# Mutating a minibinder against a Capnocytophaga GIN domain protein

The target was a putative auto-transporter adhesin head GIN domain-containing protein from Capnocytophaga sp. oral taxon 338, possibly a single domain of it. The site lay near the N-terminus of this sequence, along an exposed strand edge and the neighbouring strand and loops.

Target sequence: MPVDQNFNKLTMSGSGDVDSSKELVLNDLTCHMSGSGDLDLSLRAKSLNISMEGSGDIELKGNVDILKADIVGSGDLEAKKLKANKATLSVSGSGDMDVFVSQELSATISGSGDVTISGNPQKRDTKIRGSGDVKFL

The binder, 63 residues long, met this site with a strand and a helix.

Starting sequence: GPPPGEEIEVKFADSPDGEPKFEIENAPDNLSESTRENILIVYEAFLESRKKALEKAAKAKKN

All structures and binding outcomes here were predicted by computation, and none was measured. Each mutant was made from the best design so far, the working design, and compared with it.

1. The E9H variant was predicted to bind about as well as the starting design. On the binder's strand, the glutamate had rested against target K9 and hydrogen-bonded to T11. Histidine preserved both interactions and added contact with target L10 and T11, but the extra contact brought no clear benefit, and the mutation was not kept.

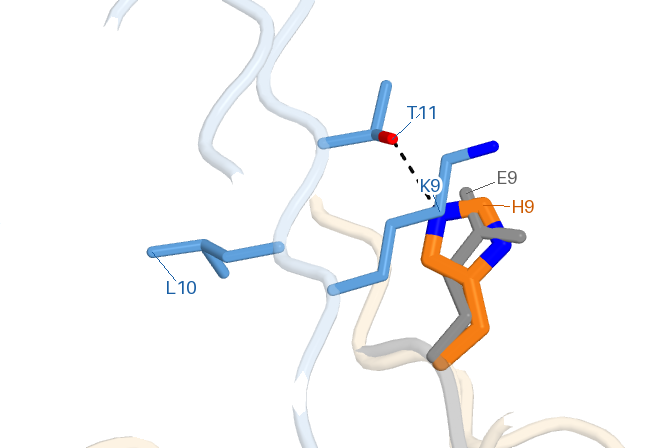
Binder mutation E9H, with the old side chain in gray, the new one in orange and target K9, L10 and T11 in blue. These views use one predicted model apiece and draw its polar contacts as dashes; the text follows the consensus of the predictions, so the two can differ.

2. With E6F/E9R, predicted affinity rose. In the loop before the binder's strand, E6 had only grazed target Q5, whereas F6 lay against Q5, N6 and F7 and made backbone hydrogen bonds with target N6, N8 and K9. Binder R9 gave up the glutamate's contacts and hardly reached target T11. The pose also shifted: binder E7 moved from target N8 to K9 and T11, binder I8 gained target L10, and binder V10 left target F7. The aromatic ring plausibly settled the loop against the target, although the two mutations were not separated. Both entered the working design.

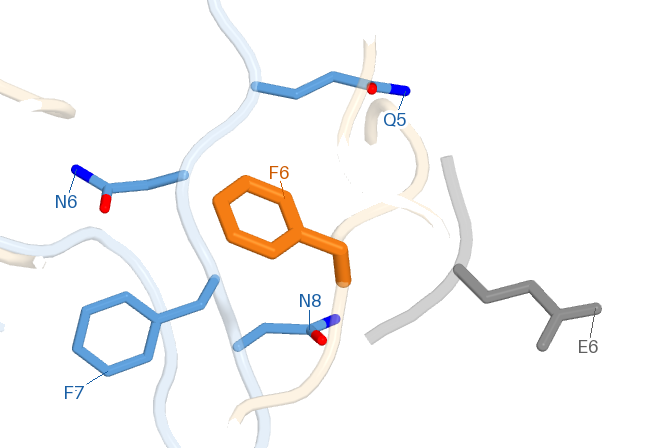
E6F beside target Q5, N6, F7 and N8, with the old binder laid onto the new pose.

3. S49A made the binder stickier toward the target in the model. On the helix, serine had hydrogen-bonded to the backbone of target D17, and alanine instead sat against target V18. Elsewhere, binder V10 picked up target M12 and binder I41 lost target S20. A small nonpolar group apparently suited this spot beside a valine better than a hydroxyl, which must shed water to bind. A49 was carried forward.

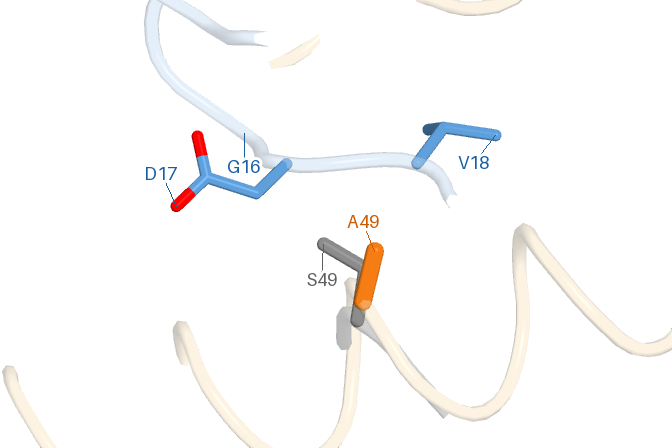
S49A with target G16, D17 and V18.

4. The F12Q/A45F substitutions sharply reduced predicted affinity. On the binder's strand, F12 had covered target G14, G16 and V18; glutamine retained the glycine contacts and the backbone pairing with target S13 but lost V18. On the helix, A45 had just brushed target V18, D19 and S20, while phenylalanine pressed against them and reached L41. Removing one ring, crowding the interface with another, or both could have been responsible. The pair was dropped.

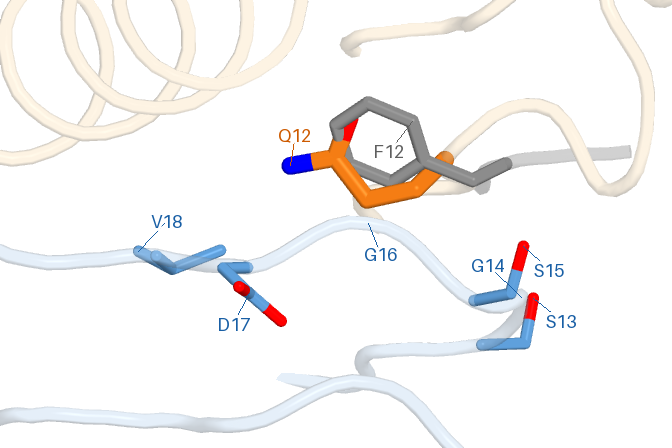
F12Q against the target stretch from S13 to V18.

5. The V42Y/A45L mutant was predicted to associate far less readily than the working design and was discarded. Binder V42 had nestled against target F7 and L24, with A45 one helical turn along. The mutant could not be placed reliably, so its contacts were unknown. Enlarging both side chains may have left the helix too little room to sit on the target.

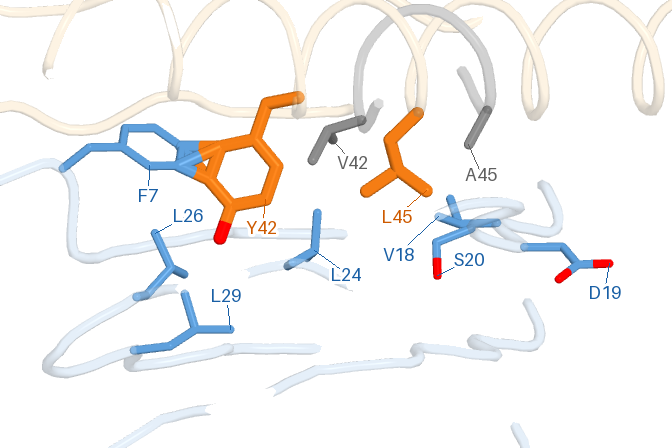
V42Y/A45L with target F7, V18, D19, S20, L24, L26 and L29.

6. V42W on its own gave a much weaker predicted binder than the working design. Tryptophan reached target L10, V18, L39 and L41 but abandoned the valine's partners, F7 and L24, and binder V10 lost target M12. New hydrophobic contacts were therefore not enough. The position seemed to need a compact side chain that fitted between the helix and target F7 and L24, and valine stayed.

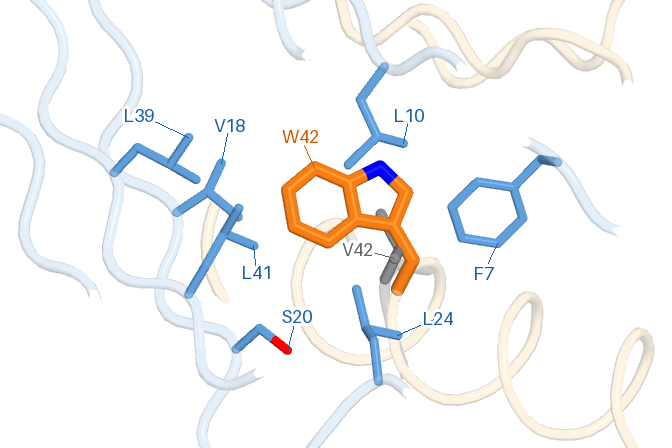
V42W among target F7, L10, V18, S20, L24, L39 and L41.

7. Following F12T/T35Y, computed affinity fell steeply. Binder T12 hydrogen-bonded to the backbone of target S13, S15 and G16, but no longer covered G14 or V18. On the helix, Y35 traded the threonine's hydrogen bond with target D4 for packing along D4, Q5 and N6. Binder N30 and S32 gained hydrogen bonds near the target's N-terminus, while binder A49 lost target V18. The new polar contacts probably could not replace the ring's nonpolar cover, though the tyrosine may also have cost something. Neither mutation was kept.

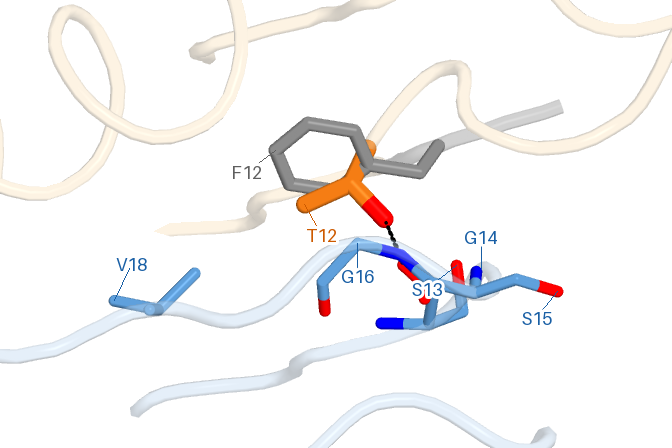
F12T with target S13, G14, S15, G16 and V18.

8. P4A/N38D left the modelled binder about as sticky as before. In the loop, P4 had scarcely met target Q5, and A4 made a hydrogen bond from its backbone to target N8. On the helix, D38 kept the asparagine's hydrogen bonds to target N6 and the V25 backbone, along with its contact with L24, but lost F7. The changes may each have been minor or may have cancelled, and the working design stood.

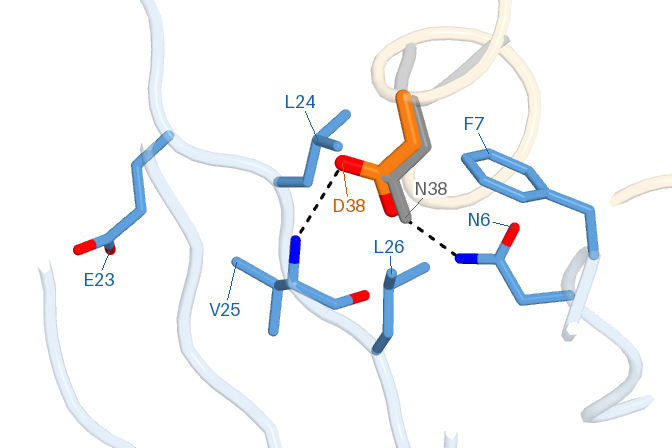
N38D with target N6, F7 and E23 through L26.

9. The E7F/F12R substitutions greatly lowered predicted affinity and were set aside. Binder E7 had lain against target K9 and hydrogen-bonded to T11, and binder F12 had covered the glycine-rich loop and target V18. No trustworthy pose emerged for the mutant. Putting a ring at a polar site and a charge at a largely nonpolar one could have disturbed both ends of the binder's strand.

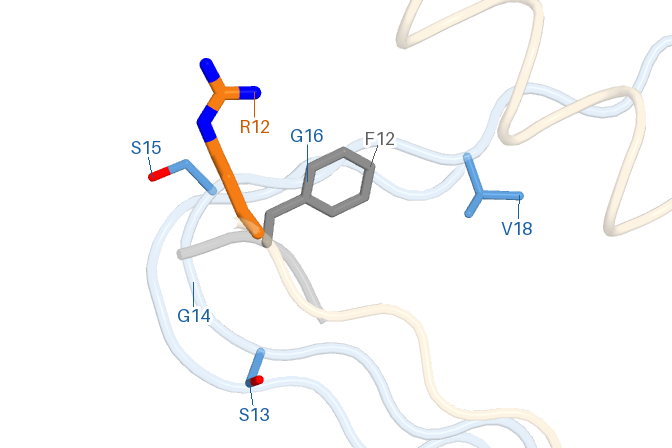
F12R with target S13 through G16 and V18.

10. The V10L/K11T mutant was expected to associate more readily than the working design. Leucine preserved the valine's backbone pairing with target T11 and S13 and extended its side-chain contact from target M12 to target L10 and V18 as well. Binder position 11 only skimmed target S13, whether as lysine or threonine. Binder R9 also settled against target T11, and binder F12 against M12. Better filling of the hydrophobic patch seemed the likeliest explanation, though threonine's preference for strands may have contributed. Both mutations were adopted.

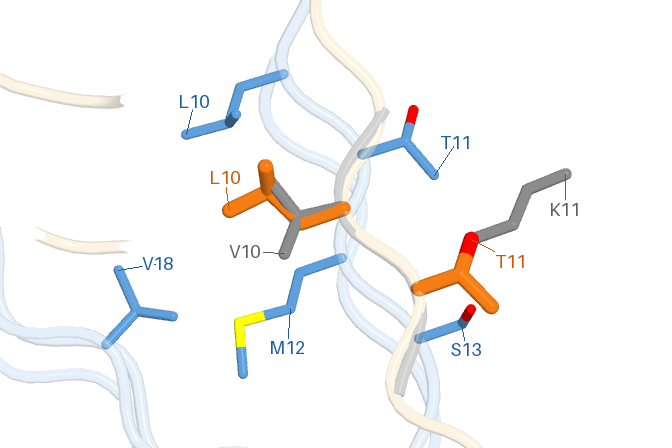
V10L/K11T opposite target L10, T11, M12, S13 and V18.

11. The E7H/I8E variant was a far weaker predicted binder than the working design and went no further. Binder I8 had packed against target F7 and L10 while its backbone paired with K9 and T11, the same target residues that binder E7 touched. The mutant's placement was too uncertain to show new contacts. Burying a carboxylate on that hydrophobic surface would be costly, but the histidine's share could not be separated.

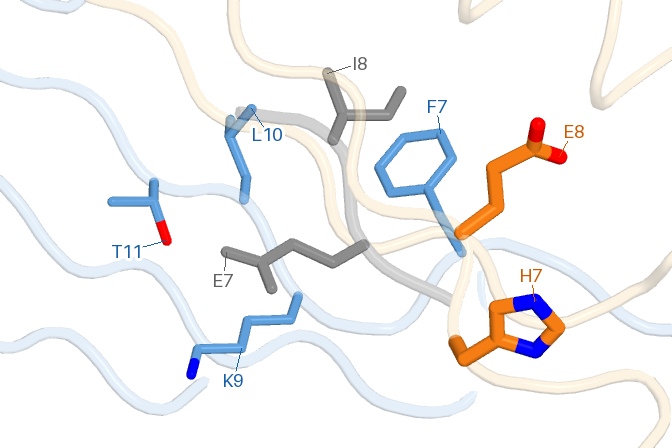
E7H/I8E laid onto the earlier design's pose, with target F7, K9, L10 and T11.

12. After F6E/A45G, predicted affinity dropped a long way. Returning binder position 6 to glutamate removed its packing on target Q5, N6 and F7 and its backbone bonds to N8 and K9. The pose shifted, with binder E7 and I8 sliding back toward target N8 and binder R9 approaching the like charge of target K9. G45 gained a backbone hydrogen bond with target D19, although glycine tends to destabilize helices. The result fitted a role for F6 in holding the strand's alignment, without isolating it. The working design was unchanged.

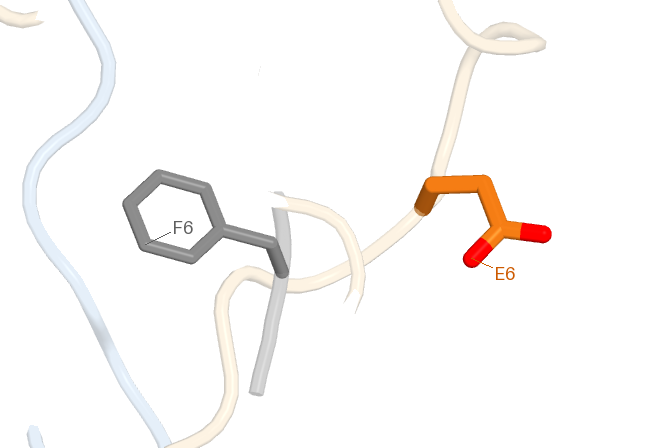
F6E with the old binder laid onto the new pose and no target residue near enough to draw.

13. G5P/T35A rendered the binder stickier in the prediction. Binder G5 had made only glancing contact with target Q5, N6 and N8, whereas proline leaned on target K9. On the helix, A35 touched target N6 just as threonine had. New hydrogen bonds ran from the backbone of binder F6 to target N8 and from binder S34 to target N6. Proline may have stiffened the loop and alanine may have steadied the helix. The two were carried forward together.

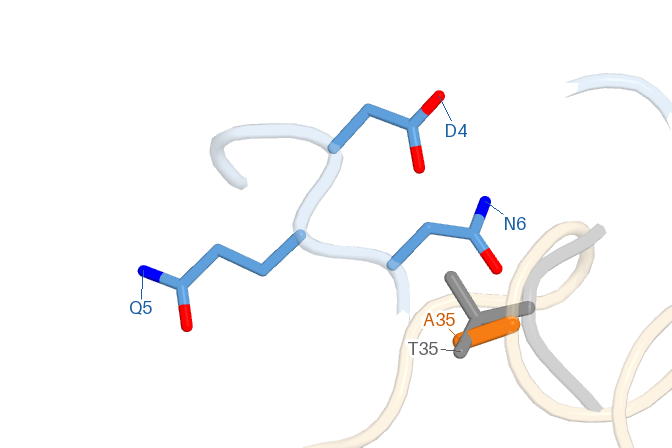
T35A beside target D4, Q5 and N6.

14. The N30E/S34Q substitutions were roughly neutral for predicted affinity. Binder position 30, in a loop, had no persistent contact with the target before or after. On the helix, Q34 exchanged the serine's hydrogen bond to target N6 for contact with target V25, apparently an even trade. The pair was not retained.

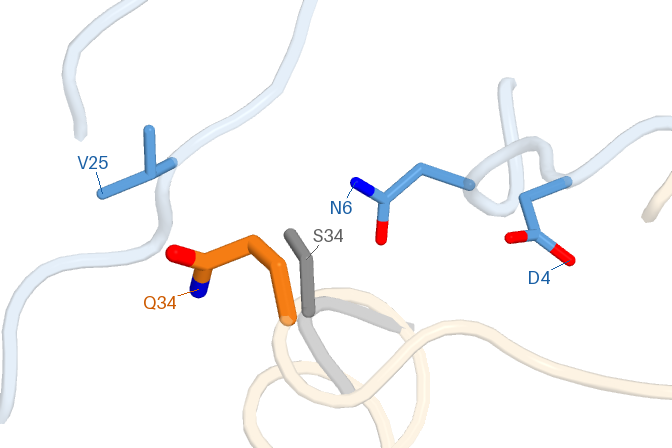
S34Q from the N30E/S34Q mutant, with target D4, N6 and V25.

15. The S34Q/A53L mutant was computed to associate about as readily as the working design, which stayed in place. Binder Q34 again swapped target N6 for V25. Farther along the helix, A53 had made no lasting contact, and leucine only just reached target S15 and G16. Binder N38 gained target L26 while binder P28 lost target Q5. Both mutated positions looked like tolerant sites on the rim.

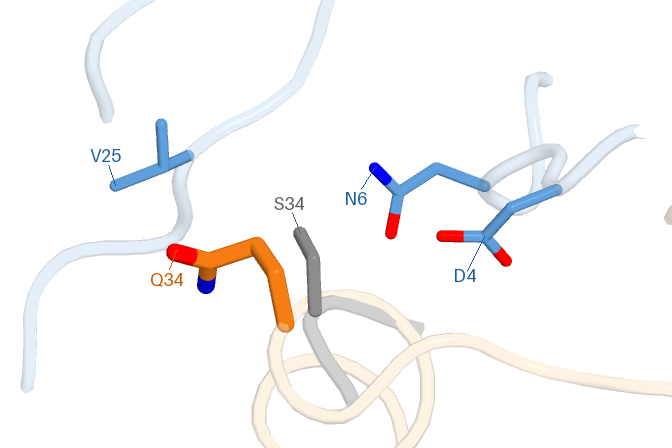
S34Q from the S34Q/A53L mutant, with target D4, N6 and V25.

16. The F6I/A49K variant was predicted to bind much more weakly than the working design and was rejected. Binder I6 kept the phenylalanine's partners and backbone bonds, although binder P5 lost target K9. Binder K49 left target V18 and formed a salt bridge with D17. The contacts alone did not explain so large a loss. Lysine may have been too large and polar for the alanine's place, or isoleucine may have fitted less snugly than a flat ring.

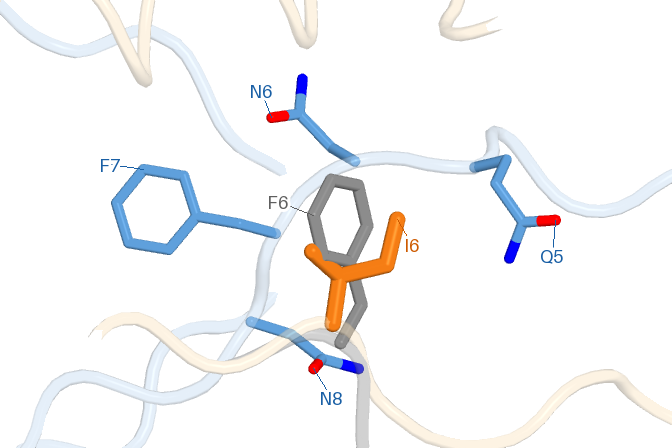
F6I beside target Q5, N6, F7 and N8.

The best design overall was mutant 13, which carried G5P/E6F/E9R/V10L/K11T/T35A/S49A relative to the start. It was predicted to bind far better than the starting design, and its interface was modelled with confidence.

Final sequence: GPPPPFEIRLTFADSPDGEPKFEIENAPDNLSESARENILIVYEAFLEARKKALEKAAKAKKN

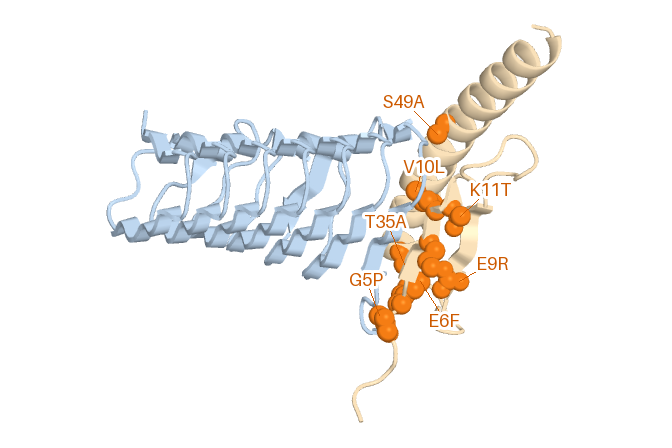
The final complex, with the target in pale blue, the binder in pale orange and side chains that differ from the start as orange spheres.

The predictions favored a binder that paired its backbone with the target's edge from N8 to S13 and covered the adjoining surface with nonpolar side chains. Binder F6 lay over target Q5 to F7, binder I8 over target F7 and L10, binder L10 over target L10, M12 and V18, and binder F12 over target M12, G14, G16 and V18. Every mutant that replaced F6, I8 or F12 fared much worse, although each carried a second mutation.

On the helix, the favored design used I39, I41 and a compact V42 around target F7 and L24, a hydrogen-bonding residue at 38 for target N6 and V25, and alanines at 35, 45 and 49. Only at 42 and 49 were these preferences isolated by single mutations. Binder positions 4, 9, 30, 34 and 53 tolerated the changes tried. The predictions argued against bulk at binder positions 42, 45 and 49, against polar or charged residues at 6, 8 and 12, and against giving up a well-fitted nonpolar contact for an extra hydrogen bond or salt bridge.